# Variants of a minibinder against Halomonas CheW

The binder covered a largely nonpolar surface of the chemotaxis protein CheW from Halomonas, where strands bearing aromatic side chains adjoin a proline-containing loop and a short helix. The effects on binding described here may be plausible, but structures and outcomes alike were computed, not measured.

Target sequence: MPTVALVAFSTGHYRYALEASQVRRLTLHADVERVIRAAALLGLPDNDAPPDRWLTLSDAQGVWQLGVGGSVELIEWPASALYPLPALVKARALAPLCGVAMQGARAELWLLDAERLTGPTAPATDT

Starting binder, 65 residues: SMEEVIEDIYQRLRKDMPYLSKEFSMKLAPIVYAVVAYFFPGEDKGEVVDEEWPIILAELKRRYP

Structure prediction before any mutation:
Amino acid sequence: MPTVALVAFSTGHYRYALEASQVRRLTLHADVERVIRAAALLGLPDNDAPPDRWLTLSDAQGVWQLGVGGSVELIEWPASALYPLPALVKARALAPLCGVAMQGARAELWLLDAERLTGPTAPATDT
Amino acid sequence: SMEEVIEDIYQRLRKDMPYLSKEFSMKLAPIVYAVVAYFFPGEDKGEVVDEEWPIILAELKRRYP
């Protein structure tokens, strides 16, 4: 049965995941300039607790890191239970979501596509 | 309730997309509900489905012609 490897984490009231192939590395500390917390990226309340892990991702401008809290898990999910999202009206946040992992009638993981994400702009450089 | 809204979505699918199998419509309805619940937090999901059904249906027809 075909599966997809997912890196799963919790933010707010939901669990999210990225395909593991899109995550370059997982570290305890941020080690690049372009960093953002998952809550901030998703437009959710951010409690300022230090992230437990940092996921390294890439965009057109290079590497950036996503700070995630909670338990970070590597999960094999059946490909037949992953569904692309219908493009419903009024995506009030950025539309970084590309799919949903279903278990029965319940949405278990909200799928992000790193290629649809843009990391934060690097801090302005003075001297 | 969630179950009532999912049933409403299912019945709408049977009416407006009758070419979908019963089995697929039963799988699709909870997915539609999950998306509505995600993007319309704090709102009455039955009312959102009522108000947004033409748009939801158009997108579903594009995805599953």

Binder helix 2 lay across the target's strands, while helix 3 followed CheW from Pro84 to Val89. Each trial changed the binder and was compared with the baseline, the best design up to that point.

## Helix 2 and the following loop

Trial 1 made the change F40Y in the binder loop, where Phe40 touched CheW Lys90. It was predicted to be tolerated, and the baseline stayed. Tyr40 kept the same contact, suggesting that the shared aromatic ring did the work.

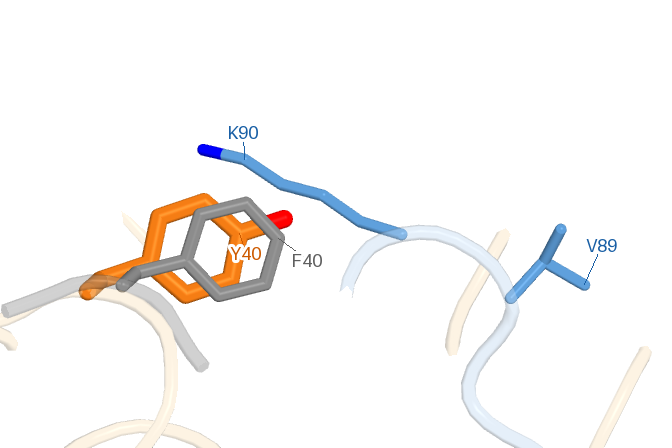
F40Y is shown beside CheW Val89 and Lys90, with the old side chain gray, the new one orange and target residues blue. In every panel, a dashed line is a polar contact in that particular model; the discussion ignores those that don't recur across predictions.

Trial 2 combined V35K+Y38M. Val35 had contacted CheW Pro86, Leu88 and Trp110, while Tyr38 met CheW Tyr14, Tyr16, Leu97 and Trp110 and hydrogen-bonded to Tyr16. The pair underperformed severely in silico. The binder could not be placed reliably; burying a charge, losing the tyrosine's contacts, or both could have been responsible.

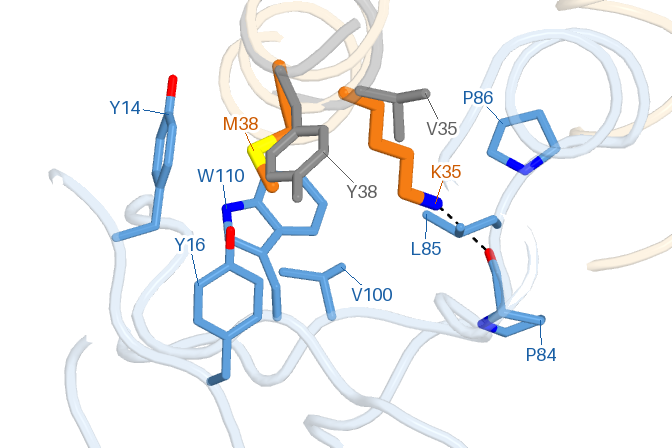
V35K+Y38M is shown among target residues including Tyr14, Tyr16, Pro86 and Trp110.

In trial 3, V35T altered only the valine beside CheW Pro86, Leu88 and Trp110. Predicted affinity was essentially unchanged. Thr35 lost the tryptophan contact but kept the other two, probably because threonine resembles valine in size and branching.

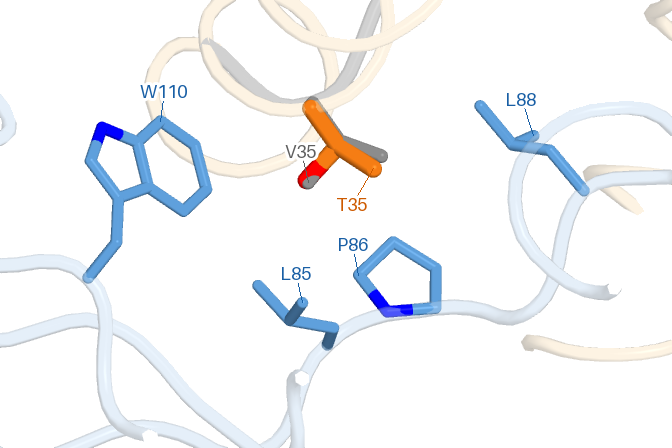
V35T is shown with CheW Leu85, Pro86, Leu88 and Trp110.

Trial 4, F40E, exchanged the ring against CheW Lys90 for an acid. The change was predicted to be damaging. No dependable binding geometry emerged, and any attraction to the lysine apparently failed to replace the ring's packing.

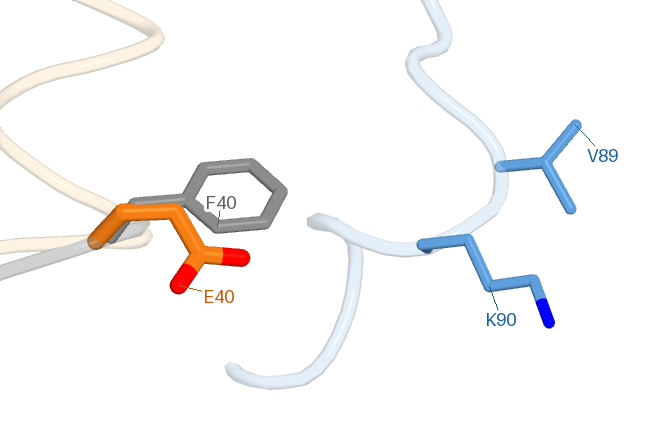
F40E is shown near CheW Val89 and Lys90.

Trial 5 replaced the same ring, next to CheW Lys90, through F40L. The modelled interface deteriorated. Leu40 made no lasting target contact, and binder Val35 lost CheW Trp110, although binder Phe39 gained CheW Leu85 and Leu97. Position 40 seemed to need an aromatic ring's reach or flat face as well as nonpolar character.

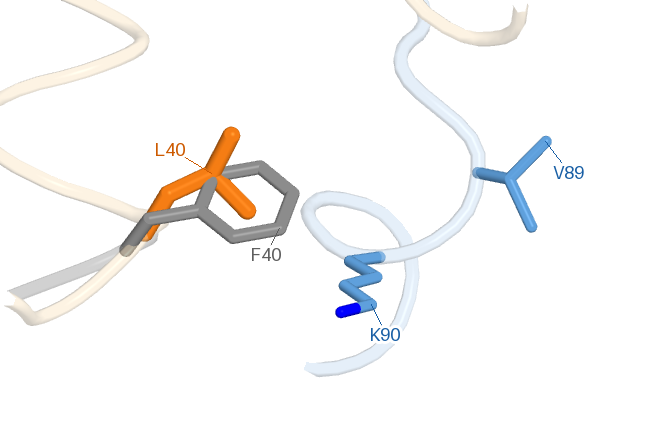
F40L is shown near CheW Val89 and Lys90.

## Helix 3 and the early part of helix 2

Trial 6, L60V, shortened a helix 3 side chain resting on CheW Pro86. The variant matched the baseline in silico and was not adopted. Val60 still reached the proline, which may have sufficed, and binder Tyr64 gained a hydrogen bond to the backbone of CheW Pro84.

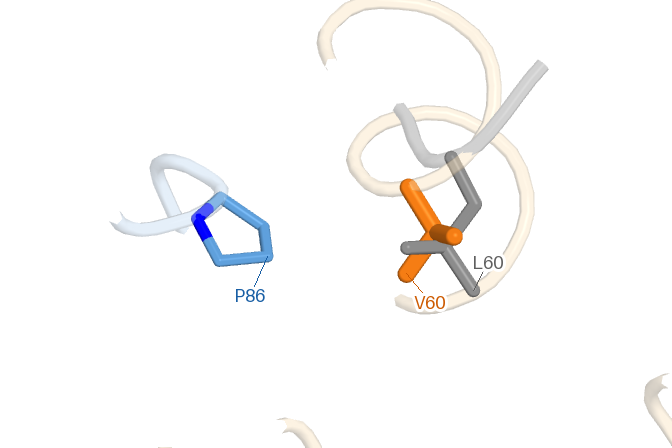
L60V is shown against CheW Pro86.

Trial 7 introduced P30W in helix 2, where the proline touched CheW Ala105. Predicted affinity was lower. The binder's placement became uncertain, so crowding by the bulky indole remained only a possible explanation.

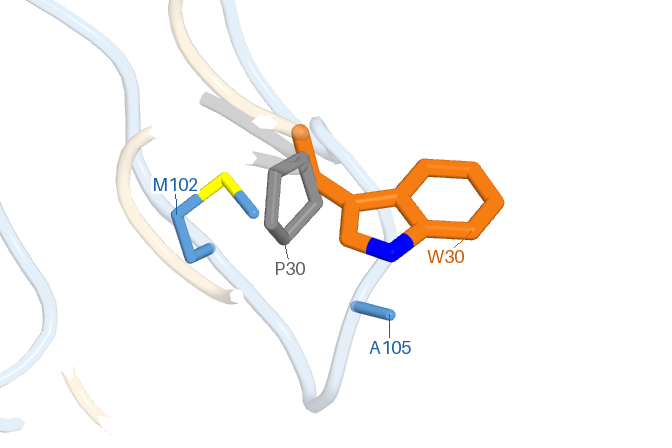
P30W is shown with CheW Met102 and Ala105.

In trial 8, R63N replaced the helix 3 arginine lying against CheW Pro84. The change was predicted to be neutral. Asn63 only grazed CheW Leu85 and Pro86, which suggested that the arginine had offered little net benefit.

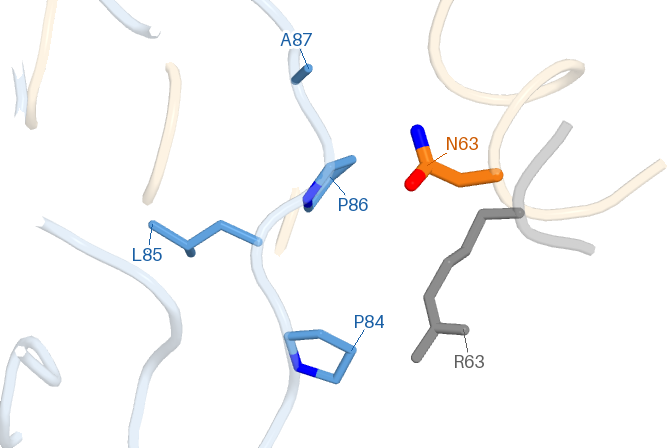
R63N is shown along CheW Pro84 to Ala87.

Trial 9 tested R63L at the same contact with CheW Pro84. It outperformed the starting design by a wide margin in silico and became the baseline. Leu63 touched both Pro84 and Pro86 of the target, and binder Phe39 gained CheW Leu88. A nonpolar side chain probably suited the proline rings better than charged arginine or short, polar asparagine.

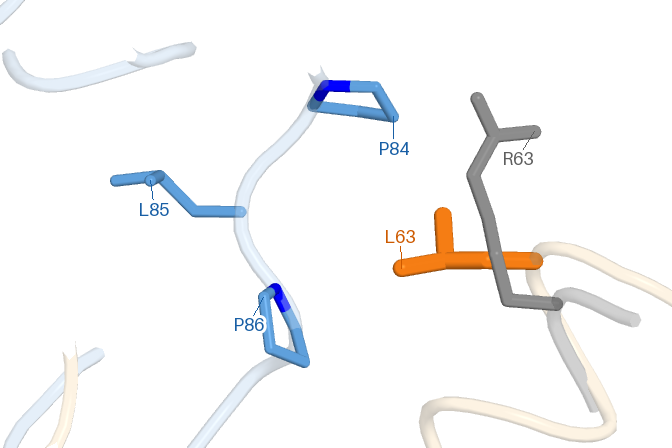
R63L is shown with CheW Pro84, Leu85 and Pro86.

Trial 10 made E59S one helical turn away, where glutamate contacted CheW Pro86 and Ala87. The modelled interface improved, and the change was carried forward. Ser59 kept both contacts and hydrogen-bonded to the Ala87 backbone, a plausible benefit of a short side chain that can donate a hydrogen bond. Elsewhere, binder Ile55 gained CheW Leu88, while binder Leu63 lost CheW Pro86.

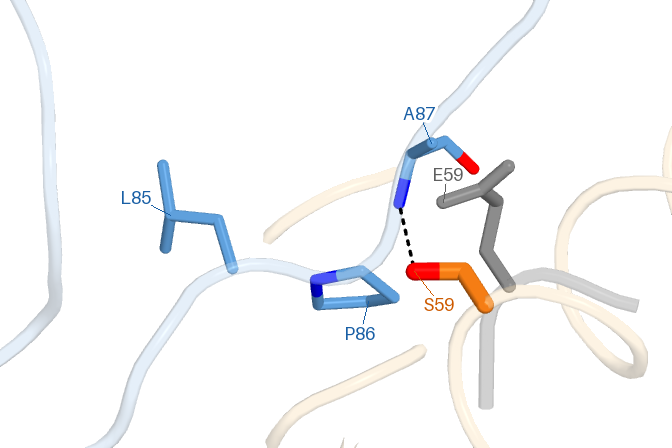
E59S is shown with CheW Leu85, Pro86 and Ala87.

Trial 11 paired E52R+L60F in helix 3. Glu52 had touched CheW Val89 and hydrogen-bonded to its backbone, and Leu60 had met CheW Pro86. The pair was predicted to be damaging. Arg52 lost that bond and brought a positive charge near CheW Lys90, while Phe60 stayed on the proline and neighbouring contacts shifted. Repulsion and the missing bond were likely factors, but could not be separated from the ring's added bulk.

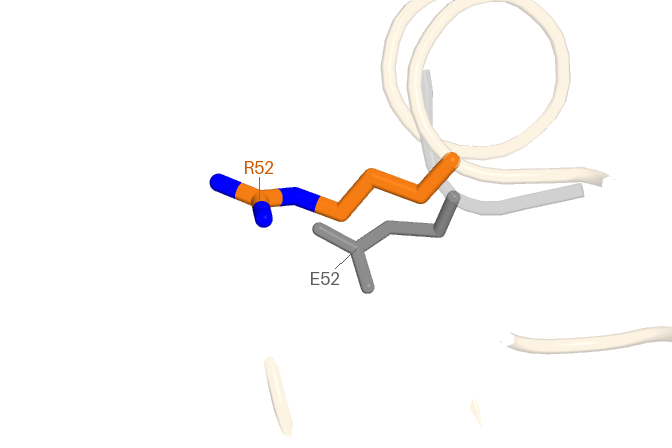
E52R is shown with the old binder laid onto the new pose and no target residue close enough to draw.

## Around target Tyr83 and Leu88

Trial 12 combined I31V+F40Y. Ile31 in helix 2 had contacted CheW Tyr83 and Met102, and Phe40 by now touched CheW Leu88 and Lys90. Predicted affinity was higher, and both changes entered the baseline. Those contacts persisted, Tyr40 added a hydrogen bond to the Lys90 backbone, and binder Phe24 gained CheW Tyr83. The smaller valine may have let the binder settle differently, but neither change could be credited alone: F40Y had been neutral in an earlier background, and I31V was not tested separately.

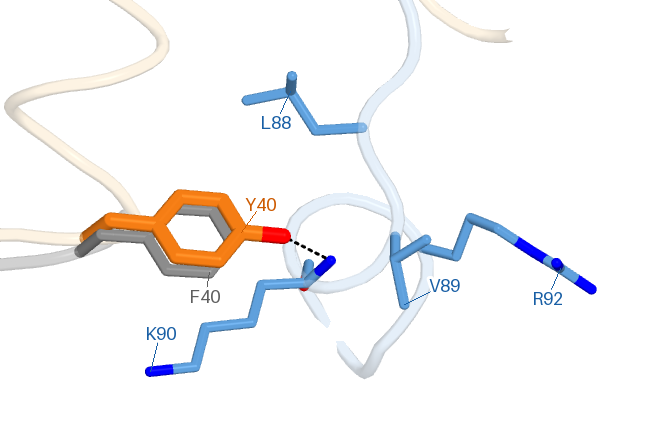
F40Y is shown with CheW Leu88, Val89, Lys90 and Arg92.

Trial 13, P30L, replaced the binder proline facing CheW Ala105. The modelled interface was no better or worse. Leu30 preserved the contact, suggesting room for a medium-sized residue where tryptophan had fared poorly.

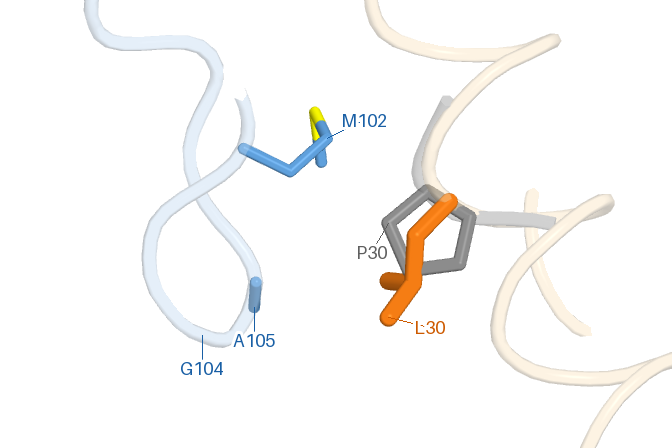
P30L is shown with CheW Met102, Gly104 and Ala105.

Trial 14 introduced K27M+Y64L. Lys27 in helix 2 had only brushed CheW Tyr83, and Tyr64, near the binder's end, had lightly touched CheW Tyr83 and Pro84. Predicted affinity was much lower. No trustworthy arrangement of the complex was obtained, and such marginal contacts did not explain the loss.

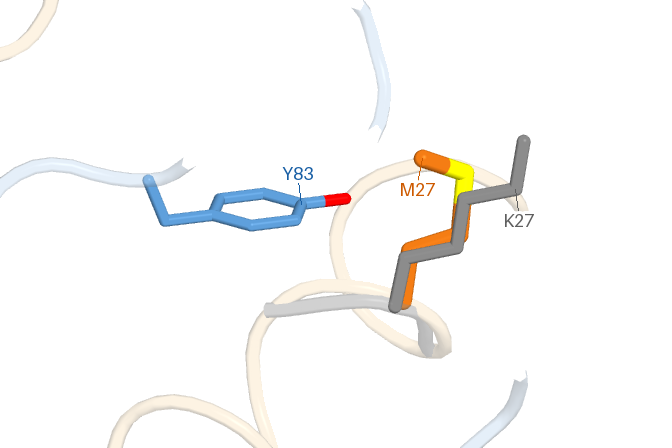
K27M is shown beside CheW Tyr83, with the variant laid onto the earlier design's pose.

In trial 15, V31K+Y40F altered the valine against CheW Tyr83 and Met102, and the tyrosine that touched CheW Leu88 and hydrogen-bonded to the target's Lys90 backbone. The combination was predicted to be highly damaging. The binder's position could not be established. Because phenylalanine had served at position 40 before, a charge at nonpolar position 31 seemed the likelier cause, though losing the hydroxyl may have contributed.

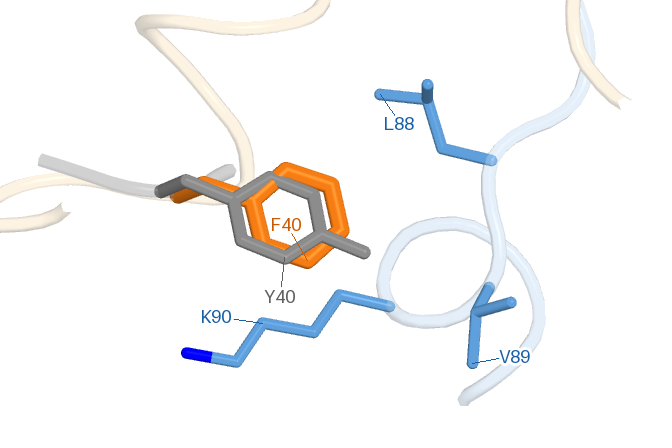
Y40F is shown near CheW Leu88, Val89 and Lys90, with the variant laid onto the earlier design's pose.

Trial 16 made F24K+K27E in helix 2, where Phe24 rested on CheW Tyr83 and Lys27 skimmed it. The variant performed on a par with the baseline in silico. Lys24 had no consistent target partner, whereas Glu27 touched and hydrogen-bonded to the tyrosine, so a loss and a gain may have cancelled.

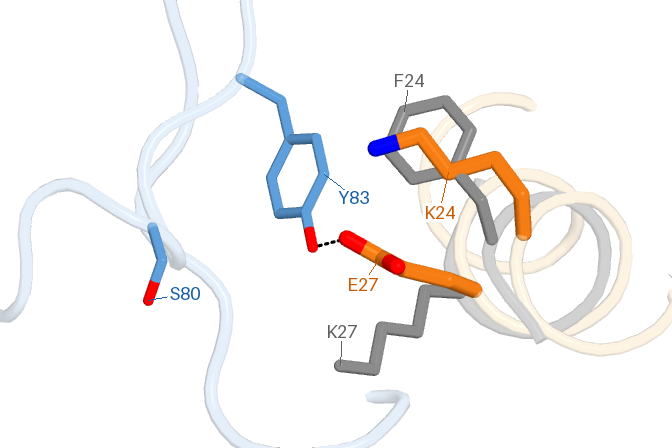
F24K+K27E is shown with CheW Ser80 and Tyr83.

Trial 17 joined V35T+I56V. Both original residues contacted CheW Leu88, and Val35 also met CheW Pro86 and Trp110. The pair was predicted to be tolerated but was not retained. Thr35 again lost the tryptophan, and Val56 made only glancing contact with CheW Pro86 to Leu88, implying that this region could accept somewhat looser packing.

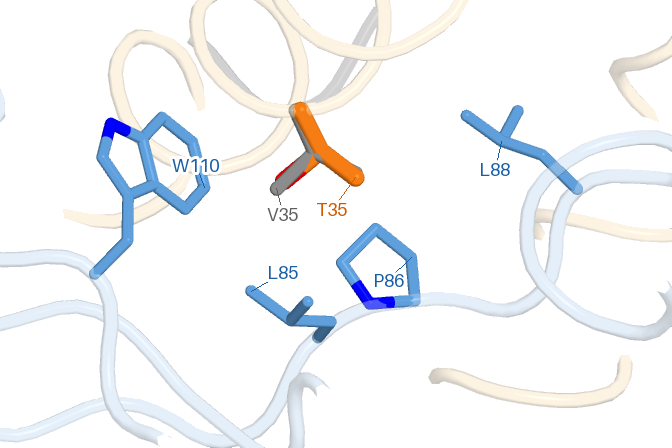
V35T is shown amid CheW Leu85, Pro86, Leu88 and Trp110.

Trial 18 placed F39R at the end of helix 2, where Phe39 touched CheW Leu88, Lys90, Ala91 and Ala95. Predicted affinity stayed about the same, and the baseline stood. Arg39 contacted CheW Leu88, Lys90, Ala93 and Leu94, and binder Tyr38 also gained Leu94. Arginine's hydrocarbon stem probably replaced some of the ring's packing.

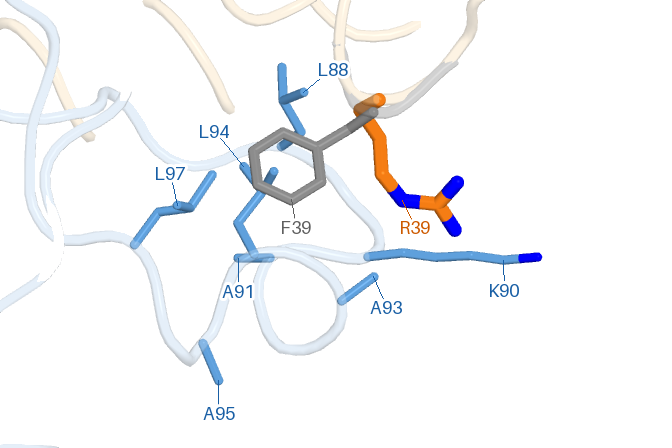
F39R is shown among target residues including Leu88, Lys90, Ala93 and Leu94.

## The interface as a whole

The best design was the baseline set in trial 12. It carried I31V+F40Y+E59S+R63L, far outperformed the starting binder in silico, and had a confidently predicted interface.

Final binder sequence: SMEEVIEDIYQRLRKDMPYLSKEFSMKLAPVVYAVVAYFYPGEDKGEVVDEEWPIILASLKRLYP

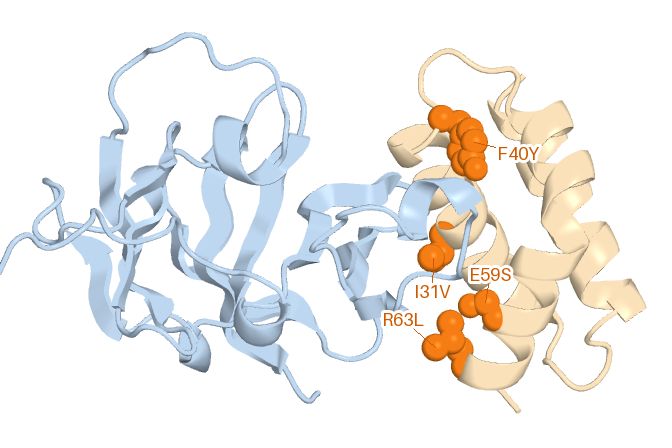
The final complex is shown with CheW pale blue, the binder pale orange and side chains that differ from the start as orange spheres.

Overall, the predictions favored nonpolar packing supplemented by hydrogen bonds to the target backbone. On helix 2, compact residues at 31, 34 and 35 covered CheW Tyr83, Met102, Trp110 and Leu88, with threonine acceptable at 35. Binder Tyr38 spanned the target's aromatic patch, although it was never changed alone. Position 40 favored an aromatic ring beside CheW Lys90. On helix 3, the clearest preferences were leucine at 63, against CheW Pro84, and serine at 59, bonded to the CheW Ala87 backbone. Leucine or valine served at 60, and binder Glu52 supplied a further backbone bond at CheW Val89.

The predictions disfavored glutamate or leucine at 40 and tryptophan at 30. Evidence from paired changes, and therefore less certain, also argued against lysine at 31 or 35, arginine at 52, and the combination K27M+Y64L. Charged side chains were better accommodated at position 39, or together at 24 and 27, though without predicted gain.